# Antibody swaps against ribosomal protein uS17

The target was bacterial small ribosomal subunit protein uS17: MSDKAKQMLQKSGISTFVGKVISDKMDKTVVVEVTRLFKHPVYGKVVKRTKNFKVHDEGNAAIVGDVVEFKECRPISKSKHATLIKVLPKS

The starting antibody Fv, numbered sequentially along each chain, was: VH: EVQLQESGAELMKPGASVKISCKATGYTGRMPIQEWIKQRPGHSLEWIGEINLDRGKIYYNEKVKGKVTFTADASSNTAYMQLSSLTSEDSAVYYCARVYSAMQYWGQGTTLTVSS VL: DIELTQSPATLSVTPGDSVSLSCRASQSISIYLHWYQQKSHESPRLLIKYADILESGIPSRFSGSGSGTDFTLSINSVETEDFGVYFCQQSESLPKTFGGGTKLDIK

Modelled complex:
Amino acid sequence: MSDKAKQMLQKSGISTFVGKVISDKMDKTVVVEVTRLFKHPVYGKVVKRTKNFKVHDEGNAAIVGDVVEFKECRPISKSKHATLIKVLPKS
Amino acid sequence: EVQLQESGAELMKPGASVKISCKATGYTGRMPIQEWIKQRPGHSLEWIGEINLDRGKIYYNEKVKGKVTFTADASSNTAYMQLSSLTSEDSAVYYCARVYSAMQYWGQGTTLTVSS
Amino acid sequence: DIELTQSPATLSVTPGDSVSLSCRASQSISIYLHWYQQKSHESPRLLIKYADILESGIPSRFSGSGSGTDFTLSINSVETEDFGVYFCQQSESLPKTFGGGTKLDIK
């Protein structure tokens, strides 16, 4: 996601990401996979992009297979940090 | 809706031990992390520690090391905090709380009075 | 241990006033700062999580801001039910710690 798009989402009050938990091995930390599908405006070809985030889970609320909403920290520290907001229904 | 019910008020003598309970009811989803919080009159809130009710991992505040023991009974969905060797400094209201992202749900508090 | 310093200790206002409460951390805690309200003879209630996220069911007149070491809780147009004590709390590192509280009184 571009810096401009992130800024626009923050200004609109949309500052969260949604993804699927792929690892819950660490205490109070889950790994969340975010997949984006982009359609080229001219060619119509769908391009798939994935990114993994280490997401802080203070309550140990999420497990592998859950779909979660999380927030990325600003400013970003030496390690990229994000924080779990909630576990979405139908994980 | 999650509700946390703590045991009733306790009046204790110095040197005794007491066990405070915290029972969770209602739909919780997954919230295995439970906190214990102390509040003396005229003082702020003090974190005692936390327990993961699923995995059993415990963190104590170093200030209470040796005074406090956490246990839990999964069959009754109840957590316990035992305070030993009570002194007047232990007189306070004790809360349990459950964590989702912060301390979202709190018990009603258990008042402990230690008098000589 | 991370010390949280809240100011002012007491704030006397008339309903309808807008106020800001300060919480300063002794070292950076990123966004891991939460705000609670405690009314007389009640348990604390979560208002704001992660510096600026309003907890579900909390009126929109409450808002939070800040990151790092300086954090603010704002109440736009104080109502009579808002009087009580406000605590900040950090979860960046153990032990979790609370500020000393700000008492919001009616003037």

Every structure, gain, loss and tie described here was computed rather than measured.

## Heavy I33->A and Q104->I

The mutant carrying heavy I33->A and Q104->I scored far below the starting sequence. In CDR-H1, isoleucine had rested against target G59 and N60; alanine gained a backbone hydrogen bond to G59 but lost N60. Heavy position 104 made no lasting contact either way, so reduced packing was a plausible, unproven cause.

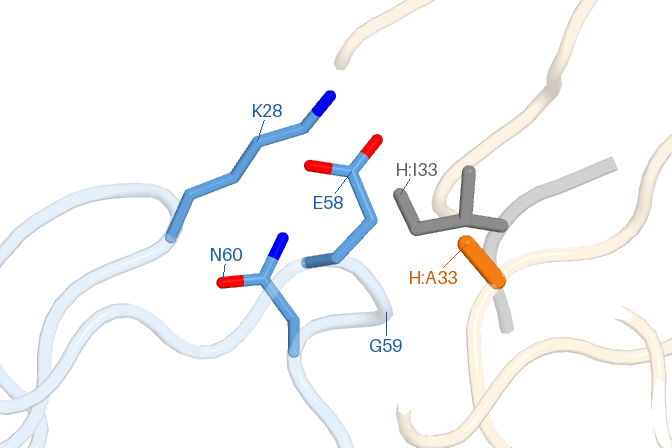
Heavy I33->A near target G59 and N60, with the old side chain gray, the new orange and target residues blue. Only one of the repeated predictions is pictured each time, with dashes for its possible hydrogen bonds; the description keeps to bonds found in a majority of the models.

## Light Y32->E and I53->V

The calculation disfavored light Y32->E with I53->V. The CDR-L1 tyrosine had covered target H56 and T83. Glutamate gave up both and sat near target E58, where repulsion may have outweighed the valine's closer fit against target I85.

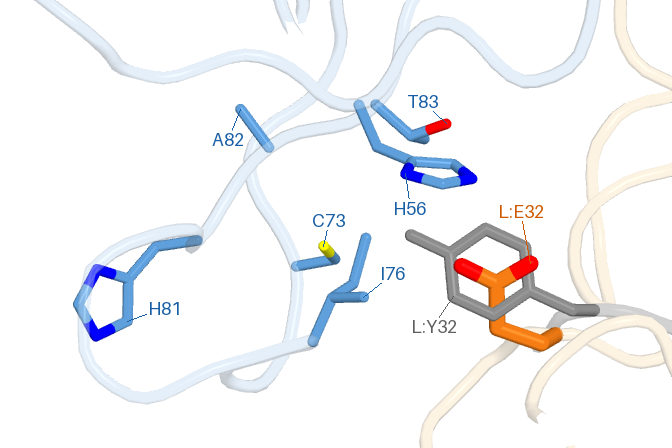
Light Y32->E near target H56 and T83.

## Heavy R30->E and light K96->G

Heavy R30->E with light K96->G scored far below the start, and no reliable complex emerged. The CDR-H1 arginine had hydrogen-bonded to the target N60 backbone and lain against A61 and I63. The CDR-L3 lysine had paired with target E58. Either loss could have been responsible.

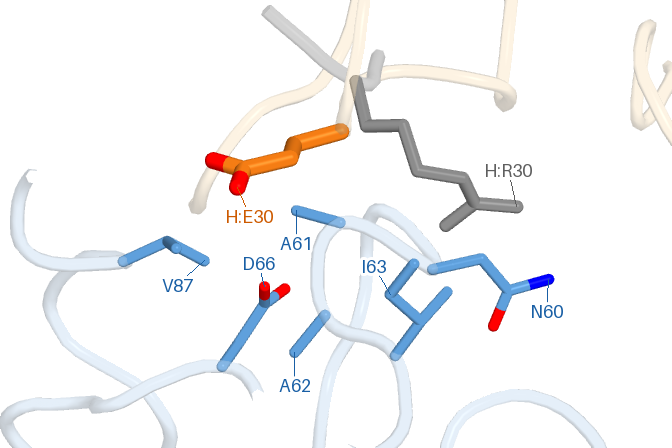
Heavy R30->E, laid onto the earlier pose, near target N60, A61 and I63.

## Heavy Y100->A and light Y50->D

Combining heavy Y100->A and light Y50->D was strongly disfavored, leaving the binding mode uncertain. The heavy tyrosine, in CDR-H3, had touched target A61 and K86 and hydrogen-bonded to the G59 and V87 backbones. The light tyrosine, in CDR-L2, had covered target T83 and I85. Neither replacement offered comparable nonpolar surface.

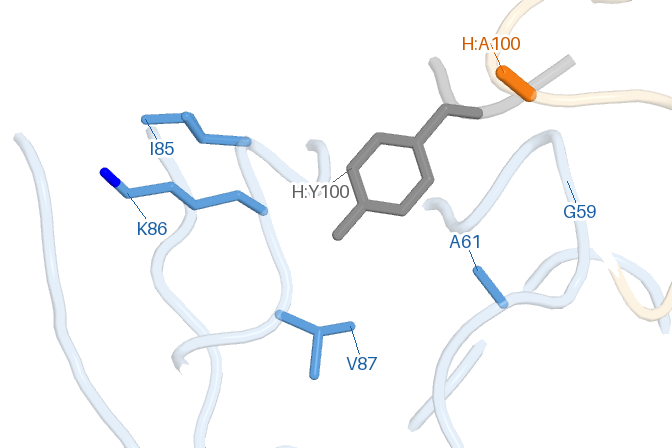
Heavy Y100->A near target A61, K86 and V87.

## Heavy S101->T, light S30->Y and Y32->T

Together, heavy S101->T, light S30->Y and light Y32->T scored above the start and were carried forward as the parent sequence. Light Y30 spread over target P75, I76 and S77, while light T32 traded target H56 and T83 for I76. Heavy T101 only grazed the target. Wider coverage of this loop apparently offset a lost salt bridge between light D52 and target K71.

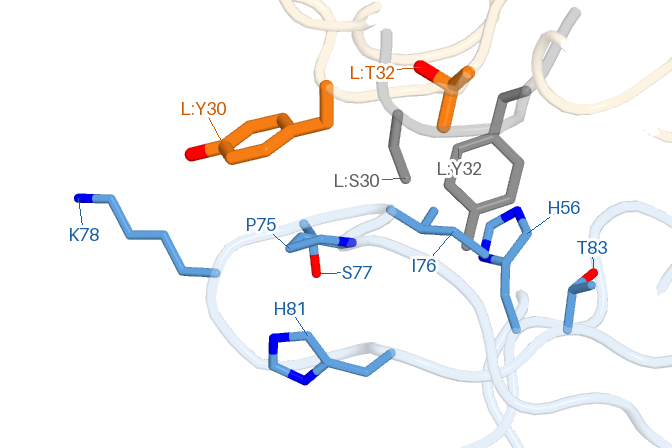
Light Y32->T and S30->Y near target H56, P75, I76 and S77.

## Heavy I33->Y and light T32->Y

Heavy I33->Y with light T32->Y scored level with the parent sequence, which was retained. The heavy tyrosine added contacts with target K28 and D27, including a hydrogen bond to the latter. The light tyrosine exchanged target I76 for H56 and H81. The swaps may have canceled, or each mattered little.

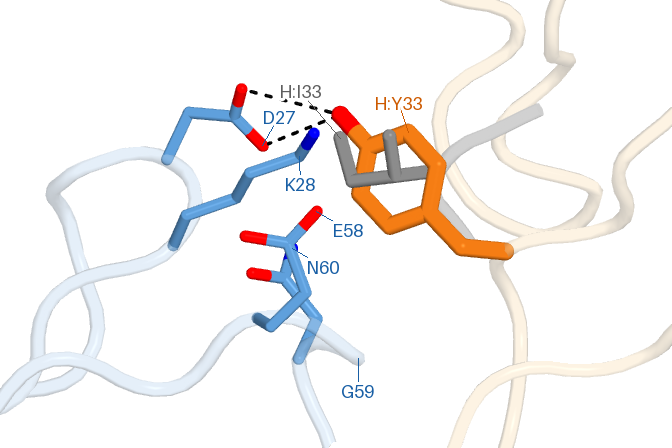
Heavy I33->Y near target D27, K28, G59 and N60.

## Heavy Q34->F and light E92->P

The calculation favored heavy Q34->F with light E92->P, and both entered the parent sequence. Heavy position 34 had no sustained target contact, while CDR-L3 position 92 went from brushing target I76 to brushing H56 and E58. Heavy E35 and E50 no longer crowded target E58, so reduced repulsion may have helped, but the swapped residues' own contacts explained little.

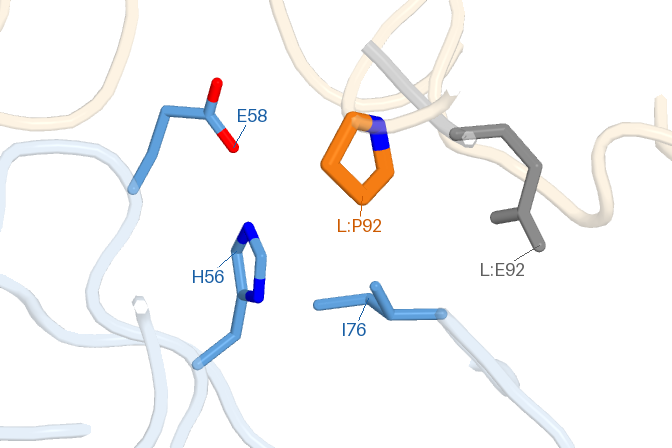
Light E92->P near target H56, E58 and I76.

## Heavy E50->Y and light Y50->E

With heavy E50->Y and light Y50->E, the mutant scored far below the parent sequence and could not be placed reliably. The swaps removed the CDR-H2 salt bridge to target K28 and the light chain's ring against target H56 and I76. Their costs could not be separated.

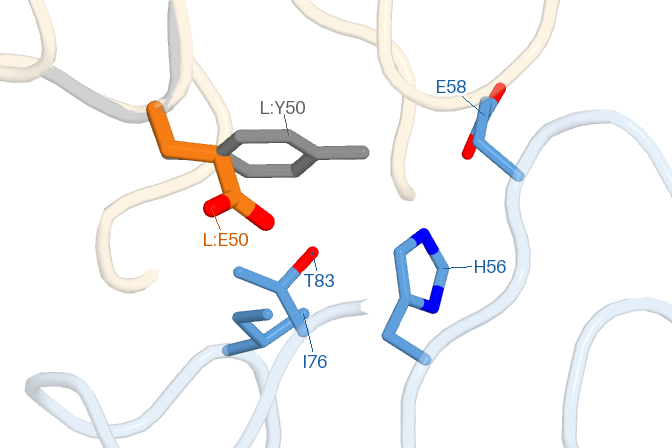
Light Y50->E, laid onto the earlier pose, near target H56, E58 and I76.

## Heavy N52->S and light P92->D

Heavy N52->S plus light P92->D was disfavored. Both heavy residues merely skimmed target N60, and the aspartate skimmed target I76. Such faint contacts left the decline unexplained, although restoring an acid near target E58 may have contributed.

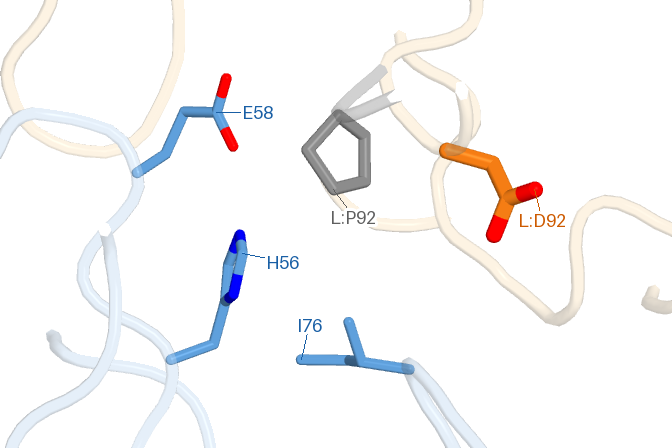
Light P92->D near target H56, E58 and I76.

## Heavy P32->K, Y59->V and Y100->W

The mutant with heavy P32->K, Y59->V and Y100->W scored far below the parent sequence. Lysine loosened the proline's contact with target N60, and valine lost a faint touch on target D27. Tryptophan kept the target G59 backbone bond and A61 contact but lost K86 and the V87 hydrogen bond, suggesting that an aromatic ring alone was insufficient.

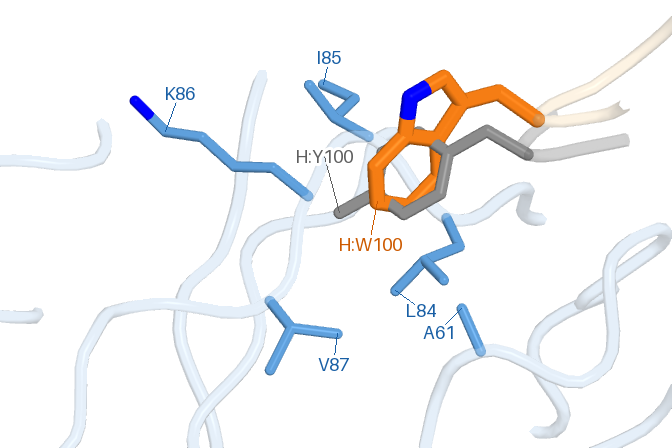
Heavy Y100->W near target A61, K86 and V87.

## Heavy Y100->T and light I53->V

The calculation strongly disfavored heavy Y100->T with light I53->V. Threonine retained only the backbone bond to target G59, and the binding orientation shifted. Its short side chain probably could not replace tyrosine's reach toward target V87, and the valine's new contact with target I85 did not compensate.

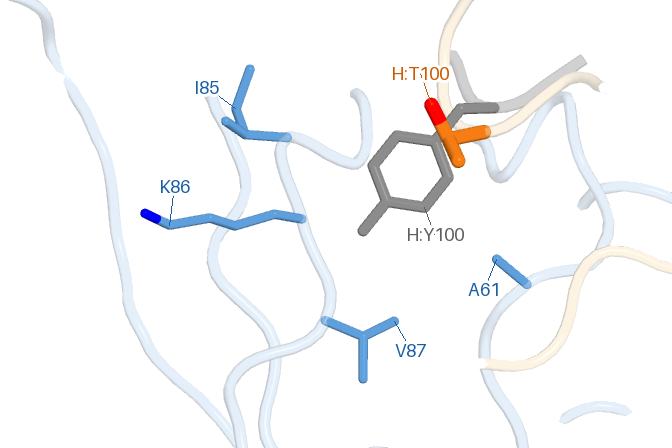
Heavy Y100->T near target A61, K86 and V87.

## Light I29->D and A51->D

Light I29->D and A51->D scored above the parent sequence, and both were kept. In CDR-L2, alanine had scarcely reached target R74, whereas aspartate formed a salt bridge with it. This charge pairing was the likeliest explanation, although light D29, with no lasting target contact, might have helped by reshaping CDR-L1.

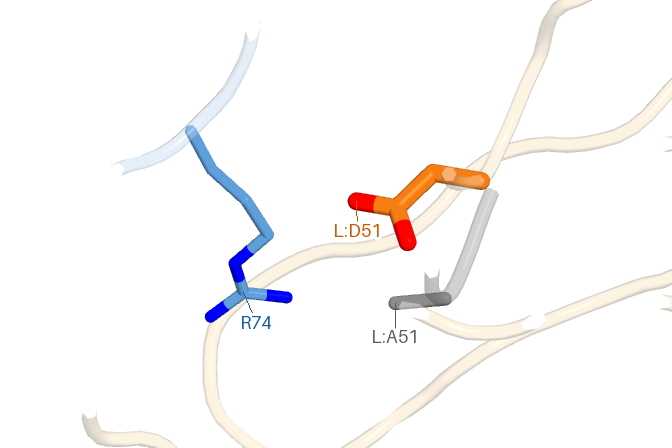
Light A51->D beside target R74.

## Heavy P32->K, Y100->I and light D52->G

Heavy P32->K and Y100->I, with light D52->G, scored far below the updated parent sequence. Lysine replaced packing against target N60 with a hydrogen bond to its backbone, and glycine lost a marginal contact with target K71. Isoleucine held the target G59 bond but lost A61 and V87, so hydrophobicity seemed no substitute for tyrosine's length and hydroxyl.

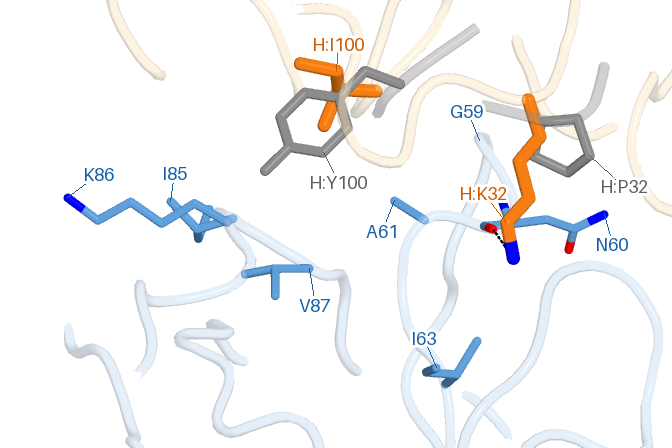
Heavy Y100->I and P32->K near target G59, N60, A61 and V87.

## Heavy Y100->E and light Y30->S

Pairing heavy Y100->E with light Y30->S was heavily disfavored. Glutamate made only glancing contacts, losing even the target G59 backbone bond. At light position 30, coverage of target P75 through K78 shrank to a backbone bond with P75. Both contact patches thus thinned at once.

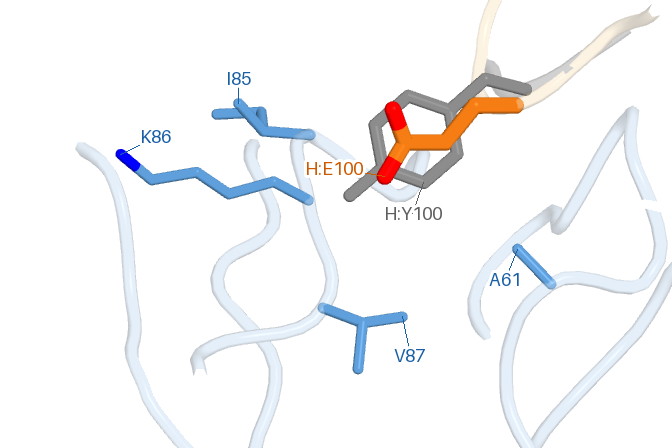
Heavy Y100->E near target A61 and V87.

## Heavy E50->Y, light Y30->H and I31->Q

The combination of heavy E50->Y, light Y30->H and light I31->Q scored below the parent sequence. Histidine kept target P75, I76 and S77 but missed K78, while light Q31 gained a backbone hydrogen bond to target R74. Heavy Y50 only brushed target K28, so the missing salt bridge was a possible cost.

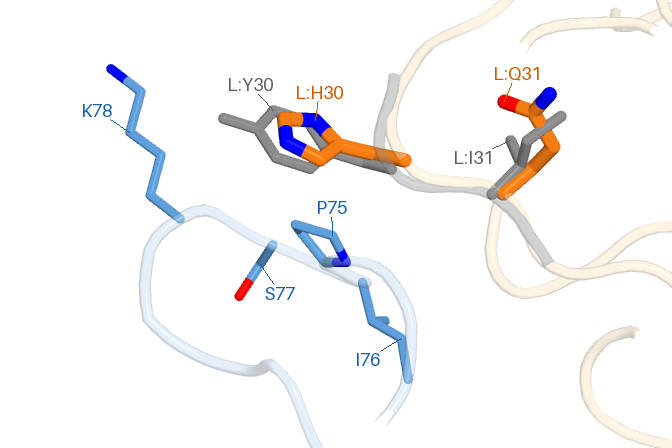
Light Y30->H and I31->Q near target P75, I76, S77 and K78.

## Heavy P32->L and light D52->N

Heavy P32->L with light D52->N was neither favored nor disfavored, and the parent sequence stood. Leucine left target N60 and grazed G59; asparagine, like aspartate, hardly touched target K71. Neither the proline nor this negative charge appeared essential.

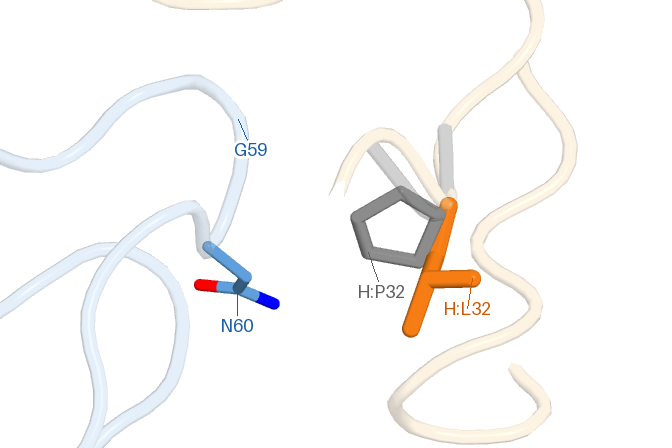
Heavy P32->L near target G59 and N60.

## Heavy Y100->D, light Y30->G and I53->N

The calculation disfavored heavy Y100->D with light Y30->G and I53->N. Aspartate and glycine kept only backbone bonds, to target G59 and P75 respectively. Asparagine exchanged packing against target K71 and I85 for a hydrogen bond to K71. Lost packing probably contributed, but the contacts did not explain why the decline was milder than with other heavy Y100 replacements.

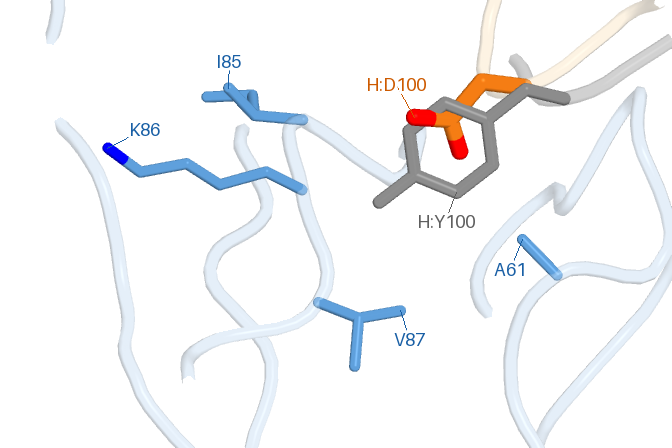
Heavy Y100->D near target A61 and V87.

## What the predictions favored against uS17

The best design scored far above the start and had a confidently modelled interface. It carried heavy Q34->F and S101->T, and light I29->D, S30->Y, Y32->T, A51->D and E92->P.

Its sequence was: VH: EVQLQESGAELMKPGASVKISCKATGYTGRMPIFEWIKQRPGHSLEWIGEINLDRGKIYYNEKVKGKVTFTADASSNTAYMQLSSLTSEDSAVYYCARVYTAMQYWGQGTTLTVSS VL: DIELTQSPATLSVTPGDSVSLSCRASQSDYITLHWYQQKSHESPRLLIKYDDILESGIPSRFSGSGSGTDFTLSINSVETEDFGVYFCQQSPSLPKTFGGGTKLDIK

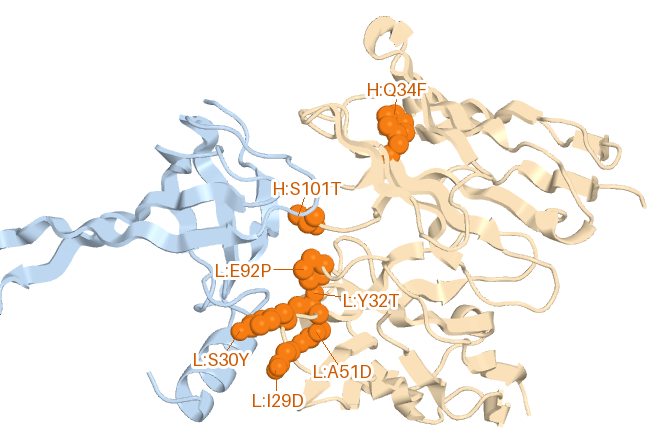
The whole final complex, with the target pale blue, the binder pale orange and side chains differing from the start as orange spheres.

Because swaps always came in groups, preferences at single positions remained inferences. The predictions most consistently favored tyrosine at heavy 100, lying against target A61 and hydrogen-bonding to the G59 and V87 backbones. Every mutant replacing it scored lower. Beside it, heavy R30 and a sizable side chain at heavy 33 covered the target loop around N60.

On the light chain, the calculation favored aromatic surface: Y30 across target P75 through K78, and Y50 against target H56, I76 and T83. Opposite charges completed the interface, with light D51 facing target R74, heavy E50 facing target K28 and light K96 facing target E58. Heavy 32 and light 52 tolerated leucine and asparagine.

The predictions argued against shrinking those tyrosines, breaking those salt bridges, or introducing acids at light 32, 50 or 92, near target H56 and E58. Added negative charge looked most useful where a basic target residue could pair with it.